# Editing a nanobody against SPTBN5

The target is a segment of human spectrin beta chain, non-erythrocytic 5 (SPTBN5).

Target sequence: TPTMEGSLEFKQHLLPGGRQPSSSSWDSCRGNLQGSSLSLFLDERMAAEKVASIALLDLTGARCERLRGRHGRKHTFSLRLTSGAEILFAAPSEEQAESWWRALGSTAA

Starting nanobody (VHH): EVQVVESGGGLVQPGGSLRLSCAASGFTFSNYDYAMGWYRQAPGNQHERVAIITSGGSTNYPDSVKGRFTISRDNAKNTGYLQMNSLKSEDTAVYYCATRVDYTFEGIWDYWGQGTQVTVSS

Modelled complex:
């Protein structure tokens, strides 16, 4: 049973090593937090079938910060991974962003 | 600029074969985290994964195409391929190639192509 699950938008802000990606835009996904792993799927069908996640992020040692509406979205937070990669997320509401932030923060600790 | 371009689509009869190509440019395969996938989308449907190949060469297919489709790649040419055999009318879709560059095999897909149409019809 996932700790948390829901619709998110995401944006690759930094690649591993802290490098800038050559292109970056907001995309939609379905997030699934289970244990210390956050899986992102293209849509609800792929998430339900657990087929071909578009990202599997290890949260061990990660930092999660509230961004409060940066980068063109309102309800945002970031994940900075130990690899140096940074993913920005936007939730559909402030309440959901807060819930994600708390769940991700407790998992990363 | 990193780009991904699909080619090889077309009209084919049921039971026929096509080979799709996916050419990536703007980076090199010396990055061991490079992975490639093929997805398809029929009108009114969401994307369906049809093949993934990891940097280490492991492959994965859904049951709907297993045994009929084969993903491969040529690391020297930054190009992937999808061999589609025993095609059926339900394989009709726009086929998209996706690539990623990170330290995991299951990382975020960084680049998507514009798609190539495959039509299986009598």
């Amino acid at each position: 049973t996932p700790t948390m699950e829901g619709s998110l938008e995401f944006k690759q802000h930094l690649l591993p090593g802290g490098r800038q990606p050559s292109s970056s835009s907001w995309d939609s996904c379905r997030g699934n937090l289970q244990g210390s792993s956050l899986s992102l799927f293209l849509d609800e069908r792929m998430a339900a079938e657990k087929v071909a996640s578009i990202a599997l992020l290890d949260l061990t040692g990660a930092r999660c910060e509230r961004l409060r509406g940066r980068h063109g979205r309102k309800h945002t937070f970031s994940l900075r991974l130990t690899s140096g990669a940074e993913i920005l997320f936007a939730a559909p509401s402030e309440e959901q962003a807060e819930s994600w932030w708390r769940a991700l923060g407790s998992t990363a600790a | 600029e990193v780009q991904v371009v699909e080619s090889g689509g077309g009209l084919v009869q049921p039971g026929g074969s096509l080979r799709l190509s996916c050419a990536a440019s703007g980076f090199t395969f010396s990055n061991y985290d490079y992975a490639m996938g093929w997805y398809r989308q029929a009108p009114g449907n969401q994307h369906e994964r049809v093949a993934i190949i990891t940097s280490g060469g492991s492959t994965n297919y859904p049951d709907s195409v297993k045994g009929r489709f084969t993903i491969s790649r040529d690391n020297a040419k930054n190009t992937g391929y999808l061999q589609m055999n025993s095609l059926k009318s339900e394989d009709t879709a726009v086929y998209y190639c996706a690539t990623r560059v990170d330290y995991t095999f299951e990382g975020i897909w960084d680049y998507w192509g514009q798609g190539t149409q495959v039509t299986v019809s009598s």

The target site combines hydrophobic strand residues, including Phe10, Ile54 and Leu56, with helical Met46 and loops carrying Pro16, Arg19, Ser22 to Ser25, Leu42, Ala52 and Ser83. Numbering runs sequentially along each chain, without an antibody scheme.

All structures and outcomes here are a model's predictions, plausible but untested by experiment. Each new design is made from the best one so far, called the working design, and compared with it.

## Design 1: p.Glu106Ser and p.Trp109Leu

Problem: The starting nanobody has no reliable pose on the target. What do two smaller CDR3 side chains do?

Solution: They are predicted to make no difference. Removing a negative charge and an aromatic ring leaves the pose just as uncertain, with no dependable contacts to compare. The start remains the working design.

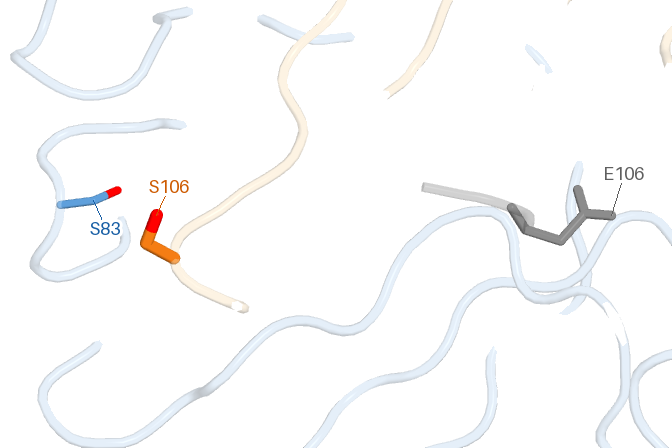
The p.Glu106Ser edit near target Ser83, with the old binder overlaid on the new pose, the old side chain gray, the new orange and the target blue. Only one of the repeated predictions is pictured each time, with dashes for its possible hydrogen bonds; some don't hold up in repeat predictions, and the text doesn't count them.

## Design 2: p.Glu106His

Problem: What if histidine replaces the same CDR3 glutamate?

Solution: This is predicted to be very helpful. The nanobody takes a defined pose in which His106 rests against target Ser83 and hydrogen-bonds to it through its own backbone. A largely neutral ring may suit this loop better than a carboxylate does. This becomes the working design.

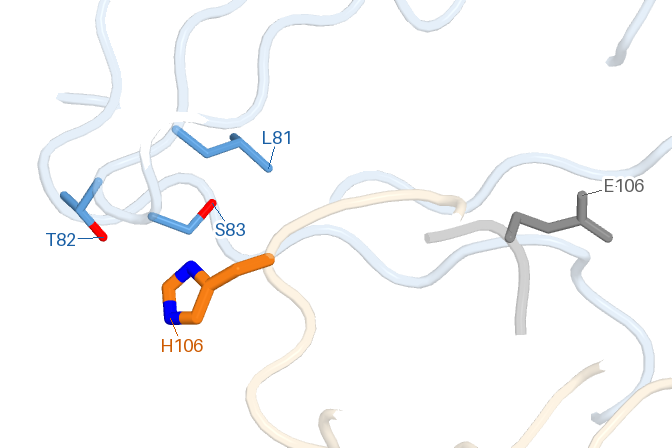
The p.Glu106His edit near target Leu81, Thr82 and Ser83, with the old binder overlaid.

## Design 3: p.Ser58Tyr

Problem: How does tyrosine fare in place of a small CDR2 serine?

Solution: The edit is predicted to be harmless, without real benefit. Binder Ser58 touches target Ala52, and tyrosine also reaches Val51. Binder Tyr39 and Phe105 gain contacts, but binder His47 loses a backbone hydrogen bond to target Ser25, perhaps offsetting them. The edit is not kept.

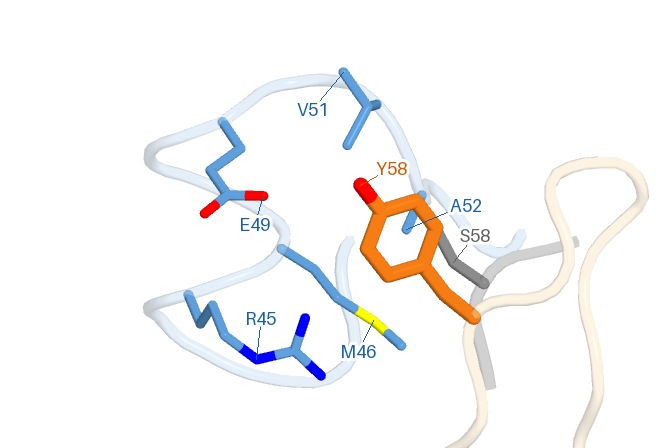
The p.Ser58Tyr edit beside target Met46, Val51 and Ala52.

## Design 4: p.Val101Tyr and p.His106Ser

Problem: What follows from enlarging one CDR3 residue and shrinking another?

Solution: The pair is predicted to be very harmful. Binder Val101 has no consistent target contact to lose, whereas His106 lies against target Ser83, and after the edits the pose is uncertain. Either could be responsible, and both are dropped.

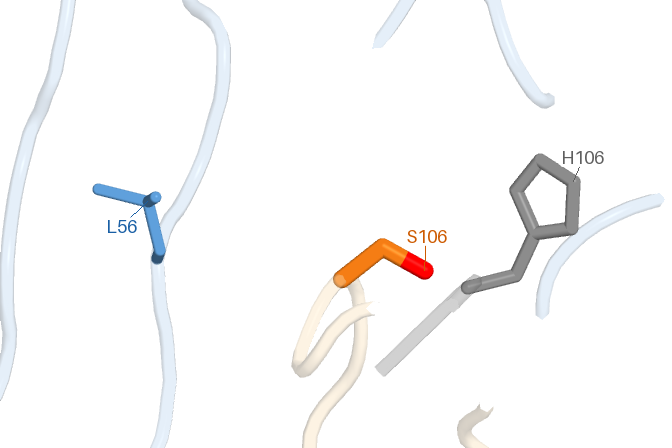
The p.His106Ser edit near target Leu56, with the old binder overlaid.

## Design 5: p.His106Ala

Problem: What happens when binder position 106 alone is trimmed to a methyl group?

Solution: Alanine is predicted to be very harmful, leaving no reliable pose. The hydrogen bond to target Ser83 uses backbone atoms that alanine also has, so the histidine side chain itself seems to matter, perhaps by steadying CDR3 against that loop. His106 stays.

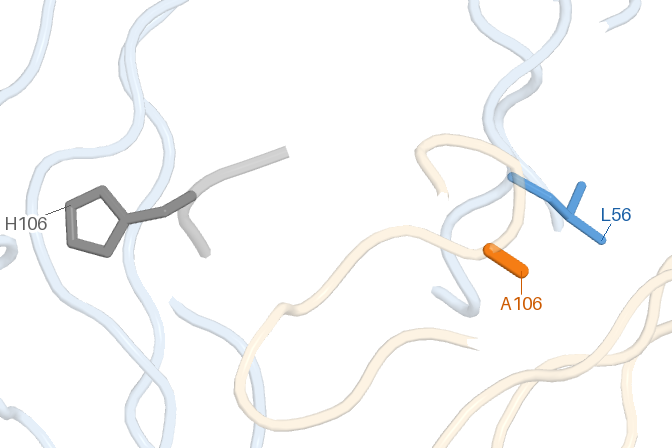
The p.His106Ala edit near target Leu56, with the old binder overlaid.

## Design 6: p.Asn60Lys and p.His106Ser

Problem: How does a CDR2 lysine combine with serine in CDR3?

Solution: The predicted effect is strongly harmful. Lys60 keeps asparagine's contact with target Leu42 and adds a hydrogen bond to its backbone. Binder Ser106 retains the backbone bond to target Ser83 but loses the packing. Three other links disappear: binder His47 to target Ser25, binder Ile108 to target Gln12, and binder Trp109 to target Ile54. One new bond apparently cannot offset this wider loosening, and neither edit is kept.

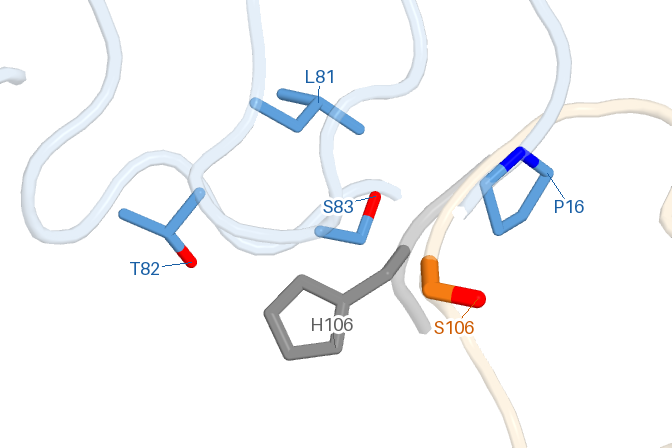
The p.His106Ser edit among target Pro16, Leu81, Thr82 and Ser83.

## Design 7: p.Arg100Ser and p.His106Ser

Problem: What is the effect of putting serine at both these CDR3 positions?

Solution: Together the edits are predicted to be very harmful. In the working design, Arg100 hydrogen-bonds to the backbone of target Ile54, and His106 touches target Ser83. Serine may be too short for either role, but with no dependable pose the two effects cannot be separated. The working design stands.

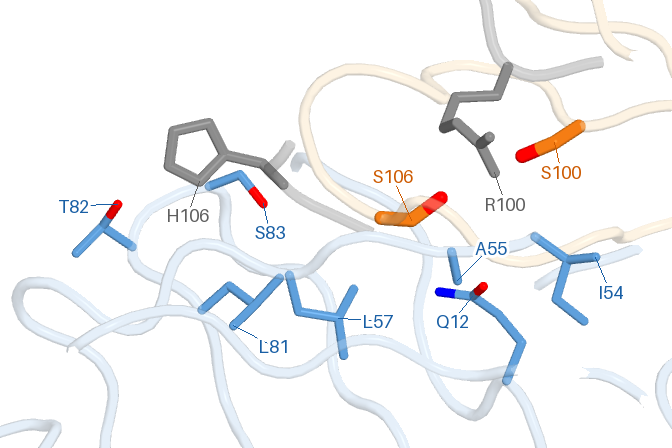
The p.Arg100Ser and p.His106Ser edits with target Gln12, Ile54 and Ser83.

## Design 8: p.Thr54Val and p.Ser58Tyr

Problem: What happens when the CDR2 tyrosine comes with a nearby valine?

Solution: This pairing is predicted to be helpful. Binder Thr54 touches only target Ala52. Valine swaps its hydroxyl for a methyl and also meets target Ile54, while binder Tyr58 again adds target Val51. Since tyrosine alone changes little, the gain probably comes from valine's hydrophobic contact, by itself or in concert with the ring. Both edits enter the working design.

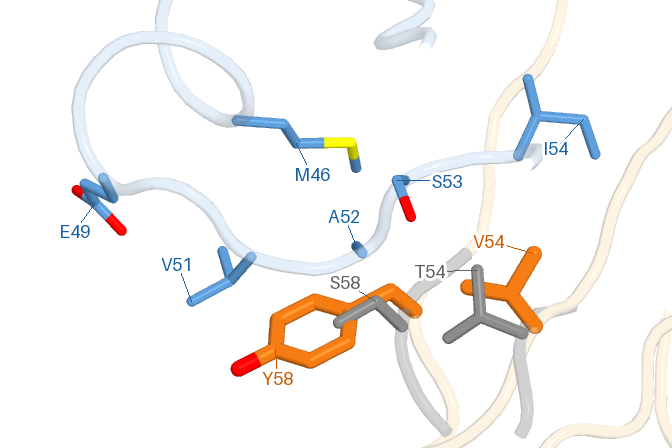
The p.Thr54Val and p.Ser58Tyr edits beside target Val51, Ala52 and Ile54.

## Design 9: p.Ile52Phe

Problem: How does an aromatic ring compare with isoleucine in CDR2?

Solution: Phenylalanine is predicted to be harmless but no better. It keeps isoleucine's contact with target Ile54 and adds Leu42. Elsewhere, gains and losses seem to balance: binder Arg49 reaches target Leu42, for example, while binder Tyr111 leaves target Arg19. The edit is set aside.

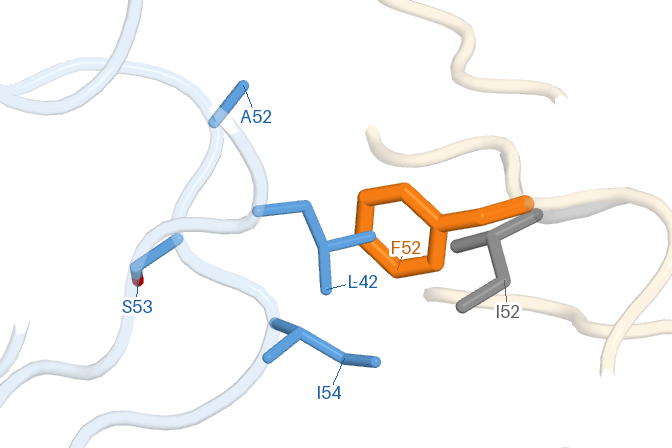
The p.Ile52Phe edit near target Leu42 and Ile54.

## Design 10: p.Asn60Asp and p.Asp110Tyr

Problem: What comes of adding a negative charge to CDR2 and removing one from CDR3?

Solution: A very harmful effect is predicted, and the pose becomes uncertain. Beforehand, binder Asn60 touches target Leu42, and the backbone of binder Asp110 hydrogen-bonds to target Arg19. A charge beside leucine could be costly, as could losing an acid near arginine, but neither edit is tested alone. Both are discarded.

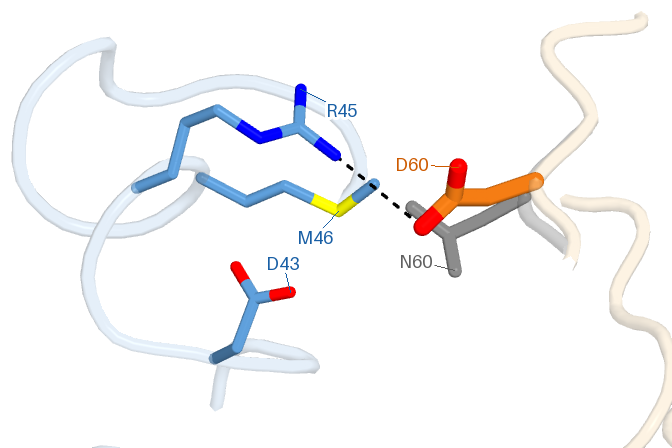
The p.Asn60Asp edit near target Asp43, Arg45 and Met46, with the old binder overlaid.

## Design 11: p.Val54Tyr, p.Tyr58Ser and p.His106Ser

Problem: What if the CDR2 tyrosine moves to position 54 while CDR3 takes a serine?

Solution: The trio is predicted to be slightly harmful. Binder Tyr54 keeps valine's contacts and adds target Met46 and Ser53, but binder Ser58 loses target Val51 and only grazes Met46 and Ala52. Binder Ser106 holds target Ser83 by the backbone bond alone. The broader packing of Tyr54 may cushion these losses, though this is not isolated. The working design is unchanged.

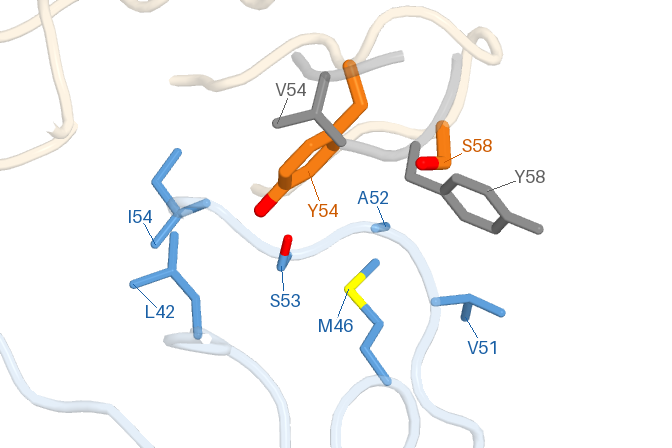
The p.Val54Tyr and p.Tyr58Ser edits with target Met46, Ala52, Ser53 and Ile54.

## Design 12: p.Ile52Phe and p.Gly107Ala

Problem: How does the CDR2 phenylalanine fare alongside an extra methyl group in CDR3?

Solution: The combination is predicted to be harmless, with no clear gain. Binder Gly107 only brushes target Ala55, Leu57, Leu81 and Ala85, whereas alanine sits against target Pro16. Binder Phe52 again adds target Leu42, and binder His47 gains hydrogen bonds to target Ser25, while binder Tyr111 loses target Arg19. The contacts do not explain why these additions bring so little. Neither edit is carried forward.

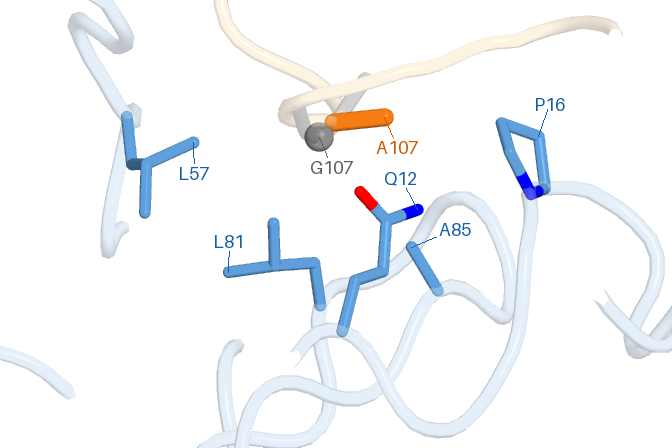
The p.Gly107Ala edit among target Pro16, Leu57, Leu81 and Ala85.

## Design 13: p.Ile52Thr and p.His106Arg

Problem: What do a smaller, polar CDR2 residue and a long, positive CDR3 residue do together?

Solution: They are predicted to be helpful. Binder Thr52 preserves the contact with target Ile54. Arg106 keeps both of histidine's interactions with target Ser83 and extends to target Pro16, despite approaching the like charge of target Arg19. Binder Tyr39 and Tyr58 gain target Ser24 and Met46, respectively, while binder Tyr111 loses target Arg19. Arginine's reach is a plausible explanation, but the credit belongs to the pair. Both join the working design.

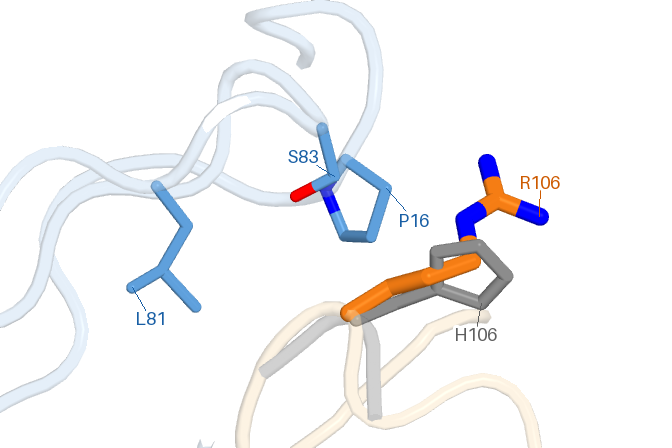
The p.His106Arg edit beside target Pro16, Leu81 and Ser83.

## Design 14: p.Val54His and p.Trp109Tyr

Problem: What results from histidine in CDR2 and tyrosine in CDR3?

Solution: These edits are predicted to be very harmful, and no reliable pose remains. Binder Val54 and Trp109 both lie against target Ile54, and the backbone of Trp109 also bonds to target Gln12. More polar replacements may disturb this hydrophobic cluster. Bulk at binder position 54 seems an incomplete explanation, since tyrosine fits there in design 11. Neither edit is kept.

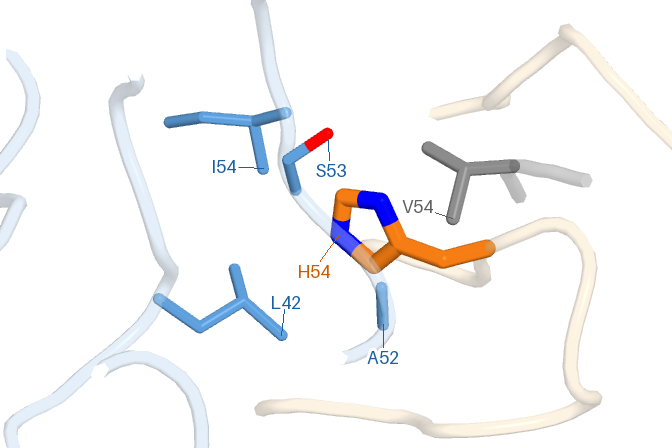
The p.Val54His edit near target Leu42, Ala52 and Ile54, with the old binder overlaid.

## What this target wants from a binder

Design 13 is the best overall, carrying p.Ile52Thr, p.Thr54Val, p.Ser58Tyr and p.Glu106Arg. It is predicted to be far better than the start, with a confidently modelled interface.

Final sequence: EVQVVESGGGLVQPGGSLRLSCAASGFTFSNYDYAMGWYRQAPGNQHERVATIVSGGYTNYPDSVKGRFTISRDNAKNTGYLQMNSLKSEDTAVYYCATRVDYTFRGIWDYWGQGTQVTVSS

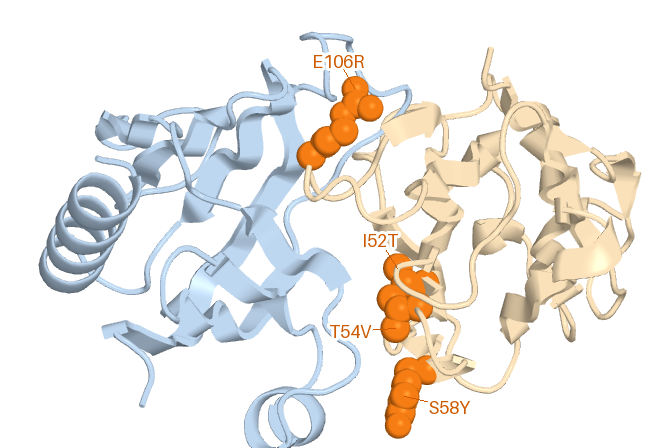
The final complex, with the target pale blue, the binder pale orange and side chains that differ from the start as orange spheres.

The predictions favor histidine or arginine at binder position 106, packed against target Ser83. Around target Ala52 and Ile54, they favor hydrophobic valine at binder position 54, accompanied by Tyr58. Binder position 52 is more tolerant, touching target Ile54 as isoleucine, phenylalanine or threonine.

Unchanged residues carry much of the modelled interface. In CDR3, Arg100 and Trp109 engage target Ile54, Phe105 and Ile108 cover hydrophobic strand residues, and backbone hydrogen bonds reach target Gln12 and Arg19. Framework Tyr39, His47, Tyr96 and Trp112 line the target's serine-rich loop, and binder Arg49 forms a salt bridge with target Asp27.

The predictions disfavor glutamate, alanine and probably serine at binder position 106. They also disfavor p.Asn60Asp with p.Asp110Tyr, and p.Val54His with p.Trp109Tyr, although these are tested only as pairs. Extra contacts alone do not ensure a gain: the favored designs add packing while preserving the hold on both target Ile54 and Ser83.